# Designing a minibinder against a HIT domain-containing protein: an annotated walk-through

The target is a HIT domain-containing protein from Actinomycetes.

Target sequence: MSAACTFCRIVAGDAPAQVMARWQDAIAIVPLSPVTEGHVLVIPTVHVVDATEDPRVAGVVMQCAAEYAASVGGALNLITSKGREATQTVFHLHIHVVPRAAADGLPLPWTPQQEQRTA

Starting binder sequence: RYIPLERSFVNEDGDVLRVVFRRRLDDNSPDAPVRVRLYLIEDGEERDVTPEEGLEIPLRELRRLFRYGDRAHRKFFRKYRRYFRPYRDIVER

Computed backbone of the complex, before any changes:
Amino acid sequence: MSAACTFCRIVAGDAPAQVMARWQDAIAIVPLSPVTEGHVLVIPTVHVVDATEDPRVAGVVMQCAAEYAASVGGALNLITSKGREATQTVFHLHIHVVPRAAADGLPLPWTPQQEQRTA
Amino acid sequence: RYIPLERSFVNEDGDVLRVVFRRRLDDNSPDAPVRVRLYLIEDGEERDVTPEEGLEIPLRELRRLFRYGDRAHRKFFRKYRRYFRPYRDIVER
């Protein structure tokens, strides 16, 4: 538990968040600036900085994210990032669950290649 | 095995309705039953206010509610208004 970490404070009930699911070892919350409707973050209750600090925790969190995603249904991405160059800005492991729809305008690393192929 | 998903709604007075959805992980049929429990939080105390007859919805309704933001809220509460009428001032804001 880190008092300076916003996600730790949310897990502890010391900061507000819109909670969408609760497991023994994780919660799902709505991010402050969702990229699309239904976007949530699945966050372990223990503080690890990313998926590589403790792979057992990452495994548990991914299982929770998959359970949430199966409940929501439809097309979606499950994304986690390690490090600033991968756009990580909160250093507490989180898995984005991002619902997808045709032509929603949300890029992935391979989106430019795919757009060139169809262009 | 069941997992609980939830949504919480708050009125101007700070009253909270926490709606908990429990679904079976092994049943992804659109008609799969989802059990719904209602918890009213007033002055820091939580009460189970789930209707005695129980409340179930099909999984497709859960999916709609969780995939599509505030617009899905209003449709959901309109469809199930007989169960949510006592809490209109909380869920329709």

Every structure and every outcome below was computed, not measured; the effects described are plausible model predictions that no experiment has checked.

## 1. E6R/L25F/L59V

With E6R/L25F/L59V (glutamate 6 to arginine, and so on), this binder was predicted to grip the target far worse, so the starting design remained the baseline. In that baseline, the binder's E6, on its first strand, formed a salt bridge with the target's R22 and a backbone hydrogen bond with M20. L25, in a loop, rested against the target's E67, while L59, on the first helix, only grazed S71. The model found no reliable placement for the variant, so its new contacts can't be read. Losing the charge pairing at R22 may have contributed, but the three substitutions came together and none can be singled out.

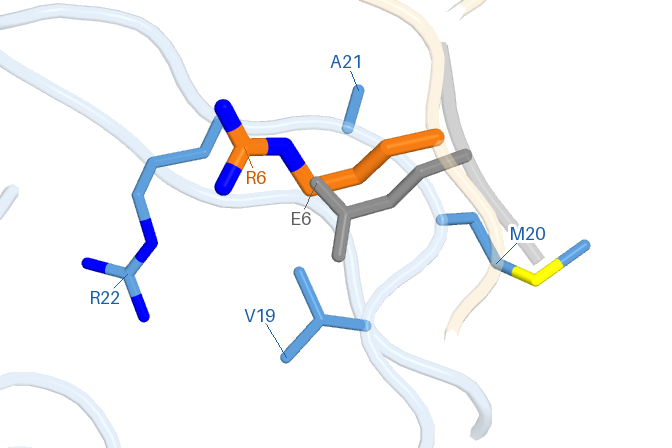
Close-up of E6R, with the old side chain in gray, the new one in orange and the target's V19, M20, A21 and R22 in blue. Dashes in these pictures mark polar contacts in a single prediction; some don't hold up in repeat predictions, and the text doesn't count them.

## 2. P4F/E6H/R7K

The P4F/E6H/R7K variant was thought to leave this binder about as able to bind the target as before, and the baseline was kept. All three positions lie on the binder's first strand, beside the target strand that holds M20 and R22. F4 gained a backbone hydrogen bond with R22, which P4 had only brushed. H6 kept E6's backbone hydrogen bond with M20 but lost its salt bridge with R22 and its contact with V19. K7 still lay against M20, as R7 had, and the binder's unchanged I3 picked up W23 and Y68. The gains may have offset the lost charge pairing.

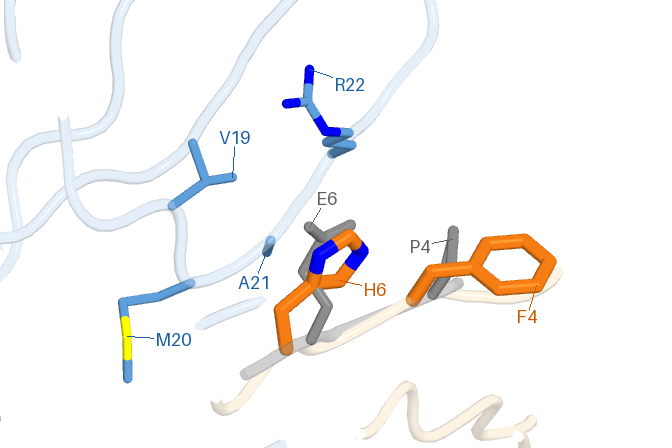
Close-up of E6H and P4F, with the target's V19, M20, A21 and R22 drawn.

## 3. F66A

It was through F66A alone that the binder was modified here, and its predicted affinity for the target fell sharply; the baseline did not change. F66 sits on the binder's first helix, where its ring was packed against the target's M20 and Y68. A66 lost both contacts and touched only V72. Alanine is probably too small to fill the space the ring had occupied, and with no other substitution present, the predicted loss belongs to this position.

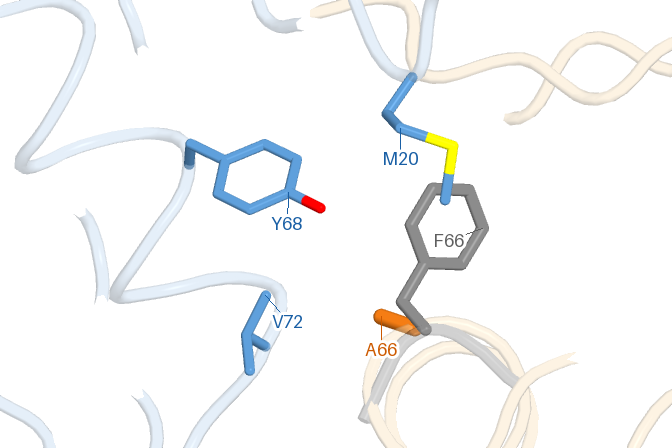
Close-up of F66A, with the target's M20, Y68 and V72 drawn.

## 4. A72E

Swap in A72E and the binder ended up, by prediction, a stronger binder, so E72 was carried forward into a new baseline. Position 72 is on the binder's second helix, and neither the old alanine nor the new glutamate had a steady contact with the target. The one recorded gain was elsewhere: the side chain of the binder's R63 added a hydrogen bond to the backbone of the target's V72. The contacts don't show how a change at position 72 would bring that about, so the cause of the improvement stays open.

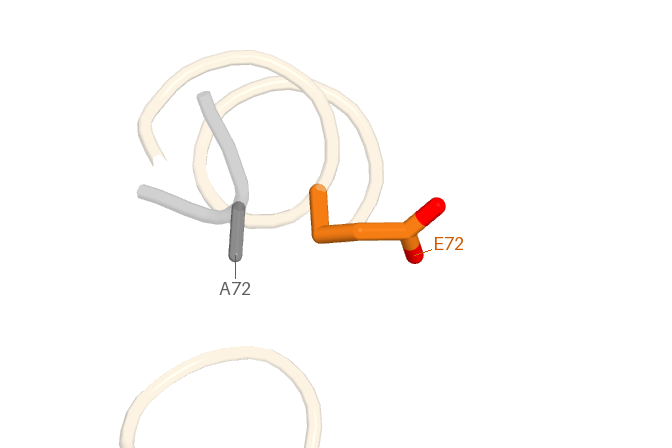
Close-up of A72E, where no target residue is close enough to be drawn.

## 5. I3T/R63T/F66H

With I3T/R63T/F66H, this binder was predicted to grip the target far worse, and the A72E baseline stood. I3, on the first strand, had packed on the target's W23 and E67; T3 merely skimmed them. On the first helix, R63 had reached the backbone of A70, S71 and V72 with hydrogen bonds, whereas T63 kept only the one to S71. H66 held on to M20 and Y68 and added V72, and the binder's G69 gained a backbone hydrogen bond to E37. Threonine's shorter side chain may explain the lost reach at position 63, though the shares of the three substitutions can't be separated.

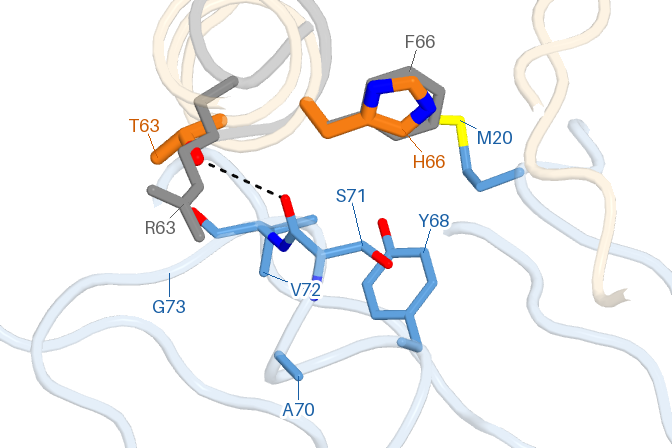
Close-up of R63T and F66H, with the target's M20, Y68, A70, S71, V72 and G73 drawn.

## 6. L5Y/L25A/Y68R

The L5Y/L25A/Y68R variant was thought to leave this binder far less able to bind the target, so the baseline was unchanged. The binder's L5, on the first strand, had nestled against the target's Y68 and S71. Its L25 had covered E67, and the binder's own Y68, on the first helix, had lightly touched E37. The variant's position on the target was too uncertain for its contacts to be read. Tyrosine is bulkier and more polar than leucine and may suit the spot at position 5 poorly, but the combination doesn't isolate it.

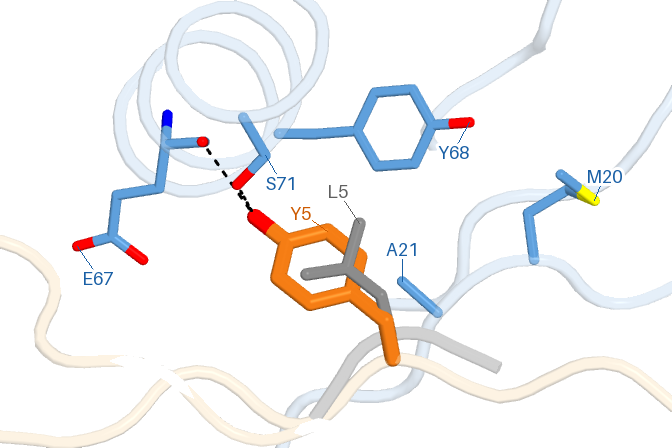
Close-up of L5Y, with the target's M20, A21, E67, Y68 and S71 drawn.

## 7. R7W/R23Y/R67W

It was through R7W/R23Y/R67W that the binder was modified, and its predicted affinity for the target dropped steeply; the baseline held. Three arginines were replaced by aromatic residues. R7 had packed on the target's M20, and R23, on the second strand, had hydrogen-bonded to S71. R67, on the first helix, had reached the backbone of G73, A75 and R100 while lying against V72, G74 and P99. No trustworthy arrangement emerged for the variant. Tryptophan can't replace arginine's several hydrogen bonds, a likely handicap at position 67, but the blame remains shared.

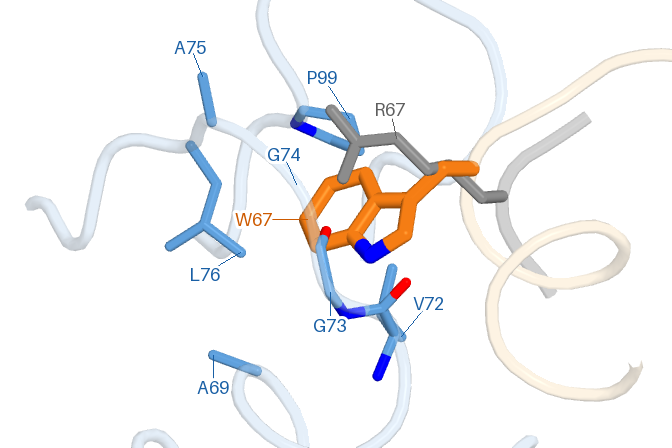
Close-up of R67W, the variant laid onto the earlier design's pose, with the target's A69, V72, G73, G74, A75, L76 and P99 drawn.

## 8. P4Y/E6R/L59I

Swap in P4Y/E6R/L59I and the binder was predicted to bind much like the running best, which therefore stayed in place. Y4 kept P4's backbone hydrogen bond with the target's R22. R6 kept its backbone hydrogen bond with M20, but its side chain now put a positive charge near R22 where E6 had made a salt bridge. I59 touched S71 more lightly than L59 had. The binder's R63 lost its hydrogen bonds to the backbone of A70 and S71, and F66 exchanged Y68 for V72, while L62 gained S71. The level result suggests that losing the salt bridge can be tolerated in some combinations.

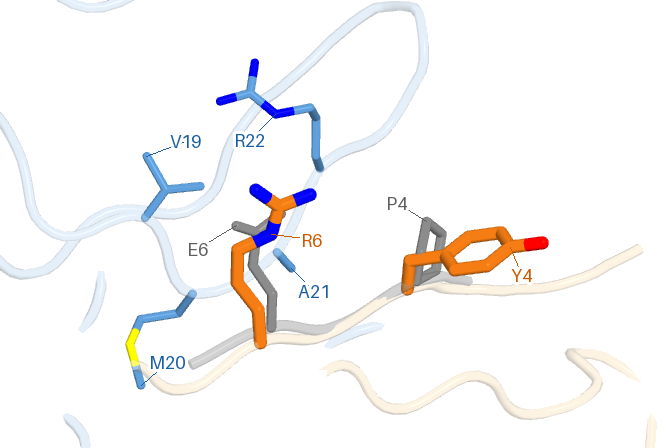
Close-up of E6R and P4Y, with the target's V19, M20, A21 and R22 drawn.

## 9. E6T/R7K/R63H

With E6T/R7K/R63H, this binder was predicted to grip the target far worse, and the baseline was retained. T6 kept the backbone hydrogen bond with the target's M20 but lost E6's salt bridge with R22 and its packing on V19. K7 stayed against M20. H63 still lay on V72 and G73, yet it lost all of R63's hydrogen bonds to the helix backbone, and the binder's F66 came away from Y68. Histidine's shorter reach may have cost those hydrogen bonds, although T6 changed the interface too.

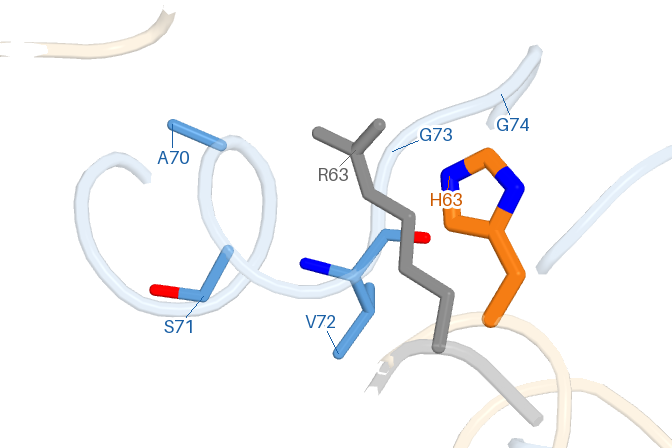
Close-up of R63H, with the target's A70, S71, V72, G73 and G74 drawn.

## 10. I3V/R47S/F66Y

The I3V/R47S/F66Y variant was thought to leave this binder just as able to bind the target, so the baseline was not replaced. V3 kept I3's contact with the target's E67 but lost W23, which the binder's P4 now touched along with R22. Position 47, on the fourth strand, had no steady contact before or after. Y66 kept F66's packing on M20 and Y68, added V72, and its side chain formed a hydrogen bond to the backbone of M20. Tyrosine probably serves here because it keeps the large aromatic ring.

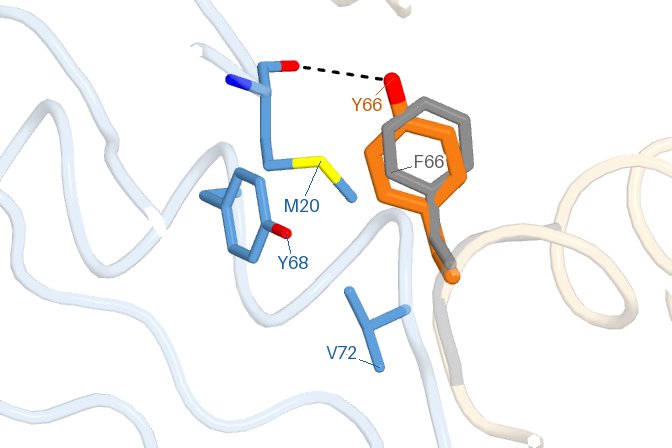
Close-up of F66Y, with the target's M20, Y68 and V72 drawn.

## 11. R37E

It was through R37E alone that the binder was modified, and its predicted affinity for the target fell, though not drastically; the baseline remained. Position 37 is on the binder's third strand, and neither side chain had a steady contact with the target. Elsewhere, R63 lost its hydrogen bond to the backbone of V72, while R67 gained packing on G73. These small shifts do not convincingly explain the decline.

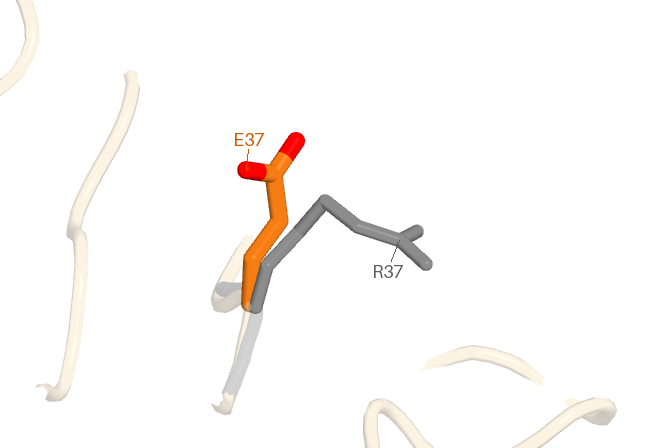
Close-up of R37E, where no target residue is close enough to be drawn.

## 12. P4R/S29D/R37E

Swap in P4R/S29D/R37E and the binder became, by prediction, a stronger binder; all three substitutions were carried forward. R4 kept the backbone hydrogen bond with the target's R22, even though its side chain brought a like charge near that residue. D29, in a loop, and E37 had no steady contacts. The binder's I3 gained Y68 and F66 gained V72, while R63 lost its hydrogen bond to V72's backbone and R67 its packing on V72. Since R37E alone had been predicted to hurt, P4R, S29D or the combination presumably made up for it; the contacts don't say which.

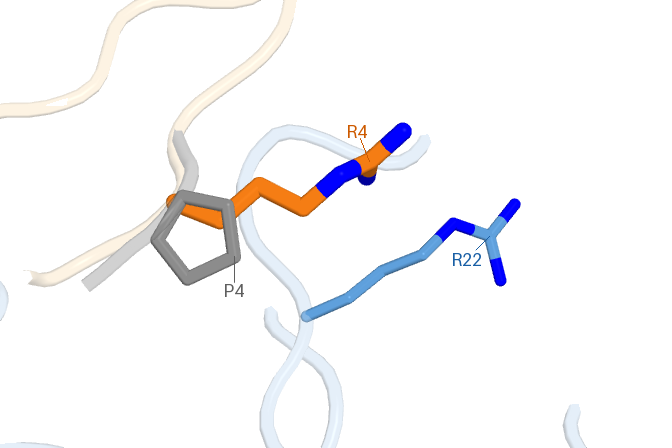
Close-up of P4R, with the target's R22 drawn.

## 13. V10T

With V10T, this binder was predicted to grip the target about the same, so the baseline was left alone. Position 10 lies on the binder's first strand, but neither valine nor threonine had a steady contact with the target. The neutral result fits a side chain that takes no direct part in the interface.

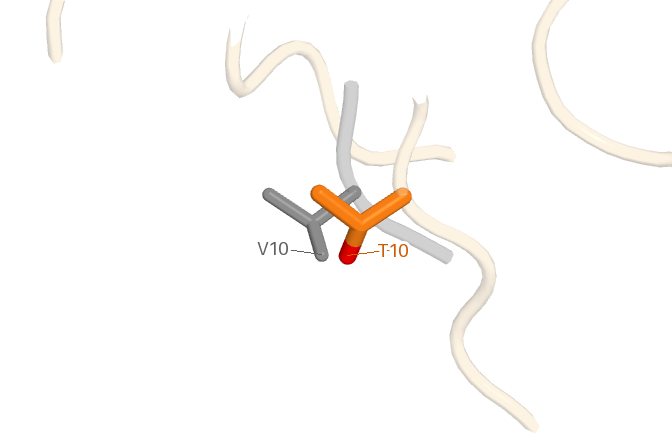
Close-up of V10T, where no target residue is close enough to be drawn.

## 14. L25A/H73F/F76L

The L25A/H73F/F76L variant was thought to leave this binder better able to bind the target, and all three substitutions joined the baseline. A25 still packed on the target's E67, as the larger L25 had. Positions 73 and 76, on the binder's second helix, had no steady contacts before or after. The other shifts were mixed: R63 gained packing on S71 but lost its hydrogen bond to that residue's backbone, R67 regained V72, I3 lost Y68 and F66 lost V72. The contacts don't reveal which substitution helped.

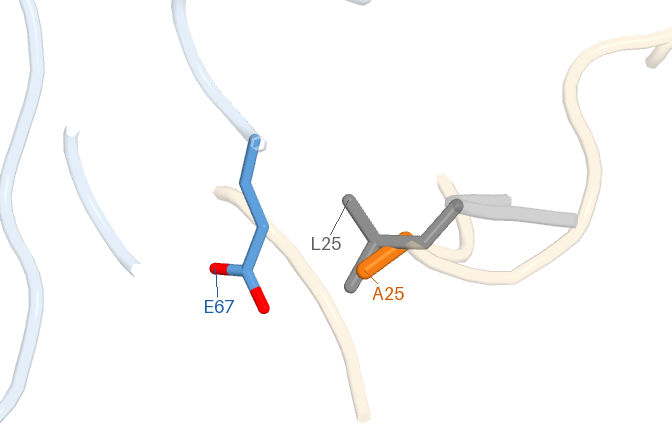
Close-up of L25A, with the target's E67 drawn.

## 15. E6K

It was through E6K alone that the binder was modified, and its predicted affinity for the target fell sharply; the baseline stayed. K6 kept E6's packing on the target's V19 and M20 and its backbone hydrogen bond with M20. What changed at this position was the charge: a salt bridge with R22 gave way to two positive charges near each other. The binder's F66 also lost Y68, while I3 gained it. Charge repulsion is the likeliest reason, in a baseline that already carried R4 nearby; R6 had been tolerated alongside Y4.

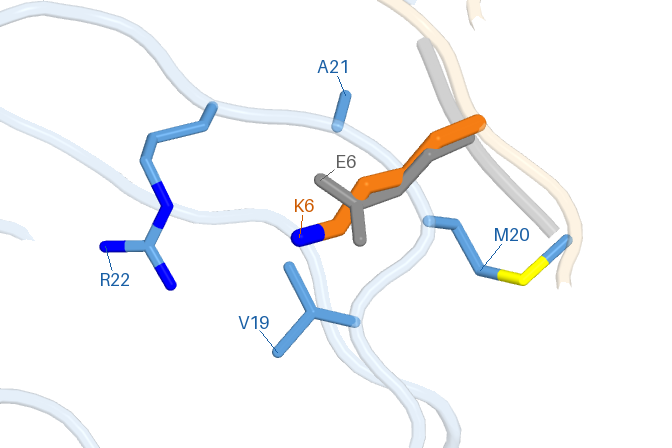
Close-up of E6K, with the target's V19, M20, A21 and R22 drawn.

## 16. L5F/N28L/L62I

Swap in L5F/N28L/L62I and the binder ended up, by prediction, a far weaker binder, leaving the baseline as it was. F5 kept L5's contacts with the target's Y68 and S71 and added A21. L28, in a loop, packed on A70, which N28 had only brushed, while I62 lost L62's faint touch on S71. Elsewhere R4 gained R22 and R67 gained P99, but E6 lost its packing on M20, and R63 lost S71 and G73. The bulkier ring at position 5 may have disturbed its neighbors, but the three changes can't be disentangled.

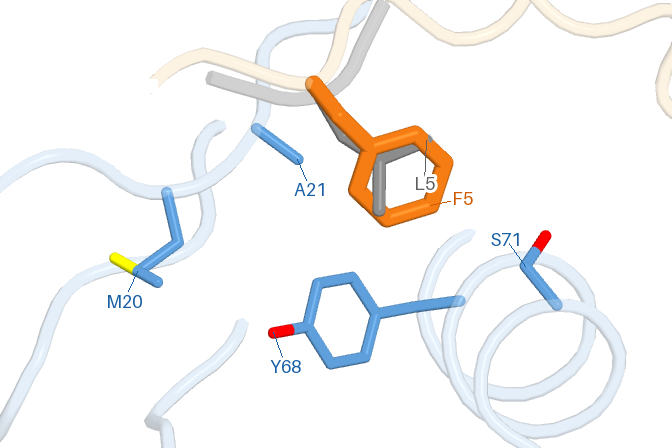
Close-up of L5F, with the target's M20, A21, Y68 and S71 drawn.

## 17. L5K/E6Q/R23K

With L5K/E6Q/R23K, this binder was predicted to grip the target far worse, and the baseline was kept. L5 had packed on the target's Y68 and S71, E6 had paired with R22, and R23 had hydrogen-bonded to S71. The variant could not be placed dependably, so what replaced those contacts is unknown. Lysine puts a charge where leucine had made a greasy contact, a plausible problem, though Q6 also gave up the charge that paired with R22.

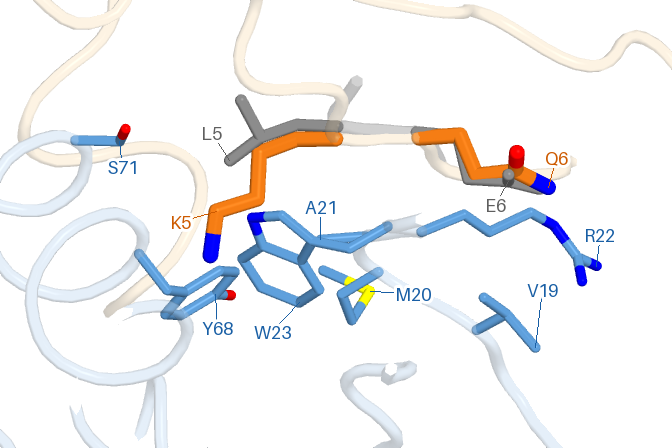
Close-up of E6Q and L5K, the variant laid onto the earlier design's pose, with the target's V19, M20, A21, R22, W23, Y68 and S71 drawn.

## 18. L5K/E6M/R63K

The L5K/E6M/R63K variant was thought to leave this binder far less able to bind the target, so the baseline did not move. Before the change, L5 packed on the target's Y68 and S71, E6 formed its salt bridge with R22, and R63 hydrogen-bonded to the backbone of A70 while lying against S71, V72 and G73. Again the model offered no dependable placement. Methionine can't form E6's salt bridge, which may have contributed, but all three positions had been in contact with the target.

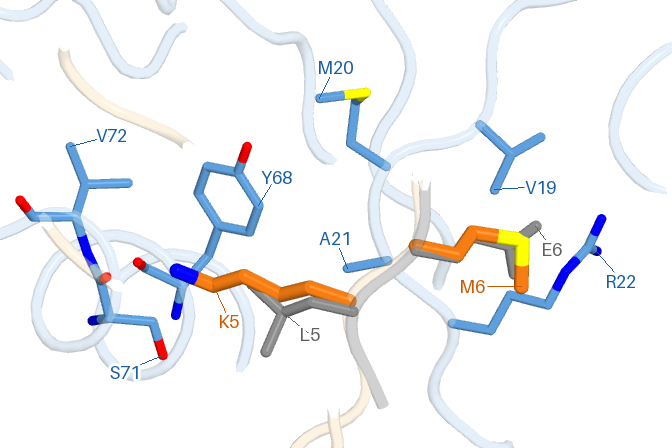
Close-up of E6M and L5K, the variant laid onto the earlier design's pose, with the target's V19, M20, A21, R22, Y68, S71 and V72 drawn.

## The overall best

The best design was the baseline set by L25A/H73F/F76L, which also carried A72E and P4R/S29D/R37E. It was predicted to bind far better than the starting binder.

Final binder sequence: RYIRLERSFVNEDGDVLRVVFRRRADDNDPDAPVRVELYLIEDGEERDVTPEEGLEIPLRELRRLFRYGDREFRKLFRKYRRYFRPYRDIVER

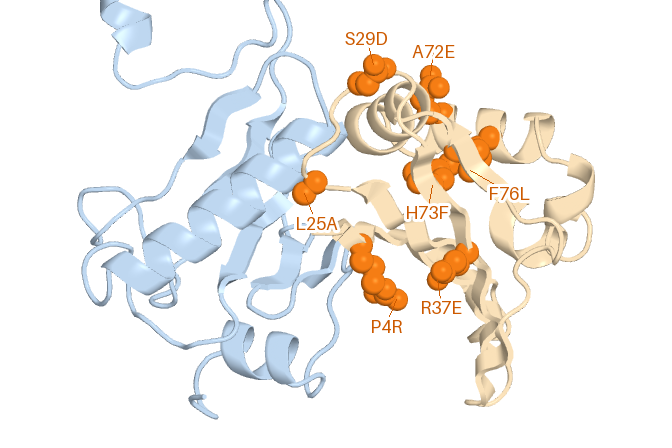
The whole final complex, with the target in pale blue, the binder in pale orange and the side chains that differ from the start as orange spheres.

## What this target wants from a binder

The predictions favor a first strand that runs beside the target's M20 and R22 and a first helix that covers its Y68 and the stretch from A70 to A75. The clearest lesson is at position 66, which wants a large aromatic side chain: alanine alone was costly, while tyrosine was tolerated.

Position 6 favors glutamate, which can pair with R22. Lysine alone was predicted to do serious harm, though histidine and arginine each passed in one combination, so the preference depends on context. Position 4 is more permissive: its backbone hydrogen bond with R22 survived several side chains, including the arginine in the best design.

Leucine at position 5 suits the patch formed by Y68 and S71. Tyrosine, phenylalanine and lysine there all appeared in much weaker variants, but never alone. The same caution applies to the arginines at 63, 67 and 23, whose hydrogen bonds to the target look worth keeping. At position 25, small alanine is enough to cover E67.

Positions away from the interface matter too. A72E helped by itself and R37E hurt by itself, yet E37 belongs to the best design. Such sites are best judged in their current background, and the contacts alone would not have foretold their effects.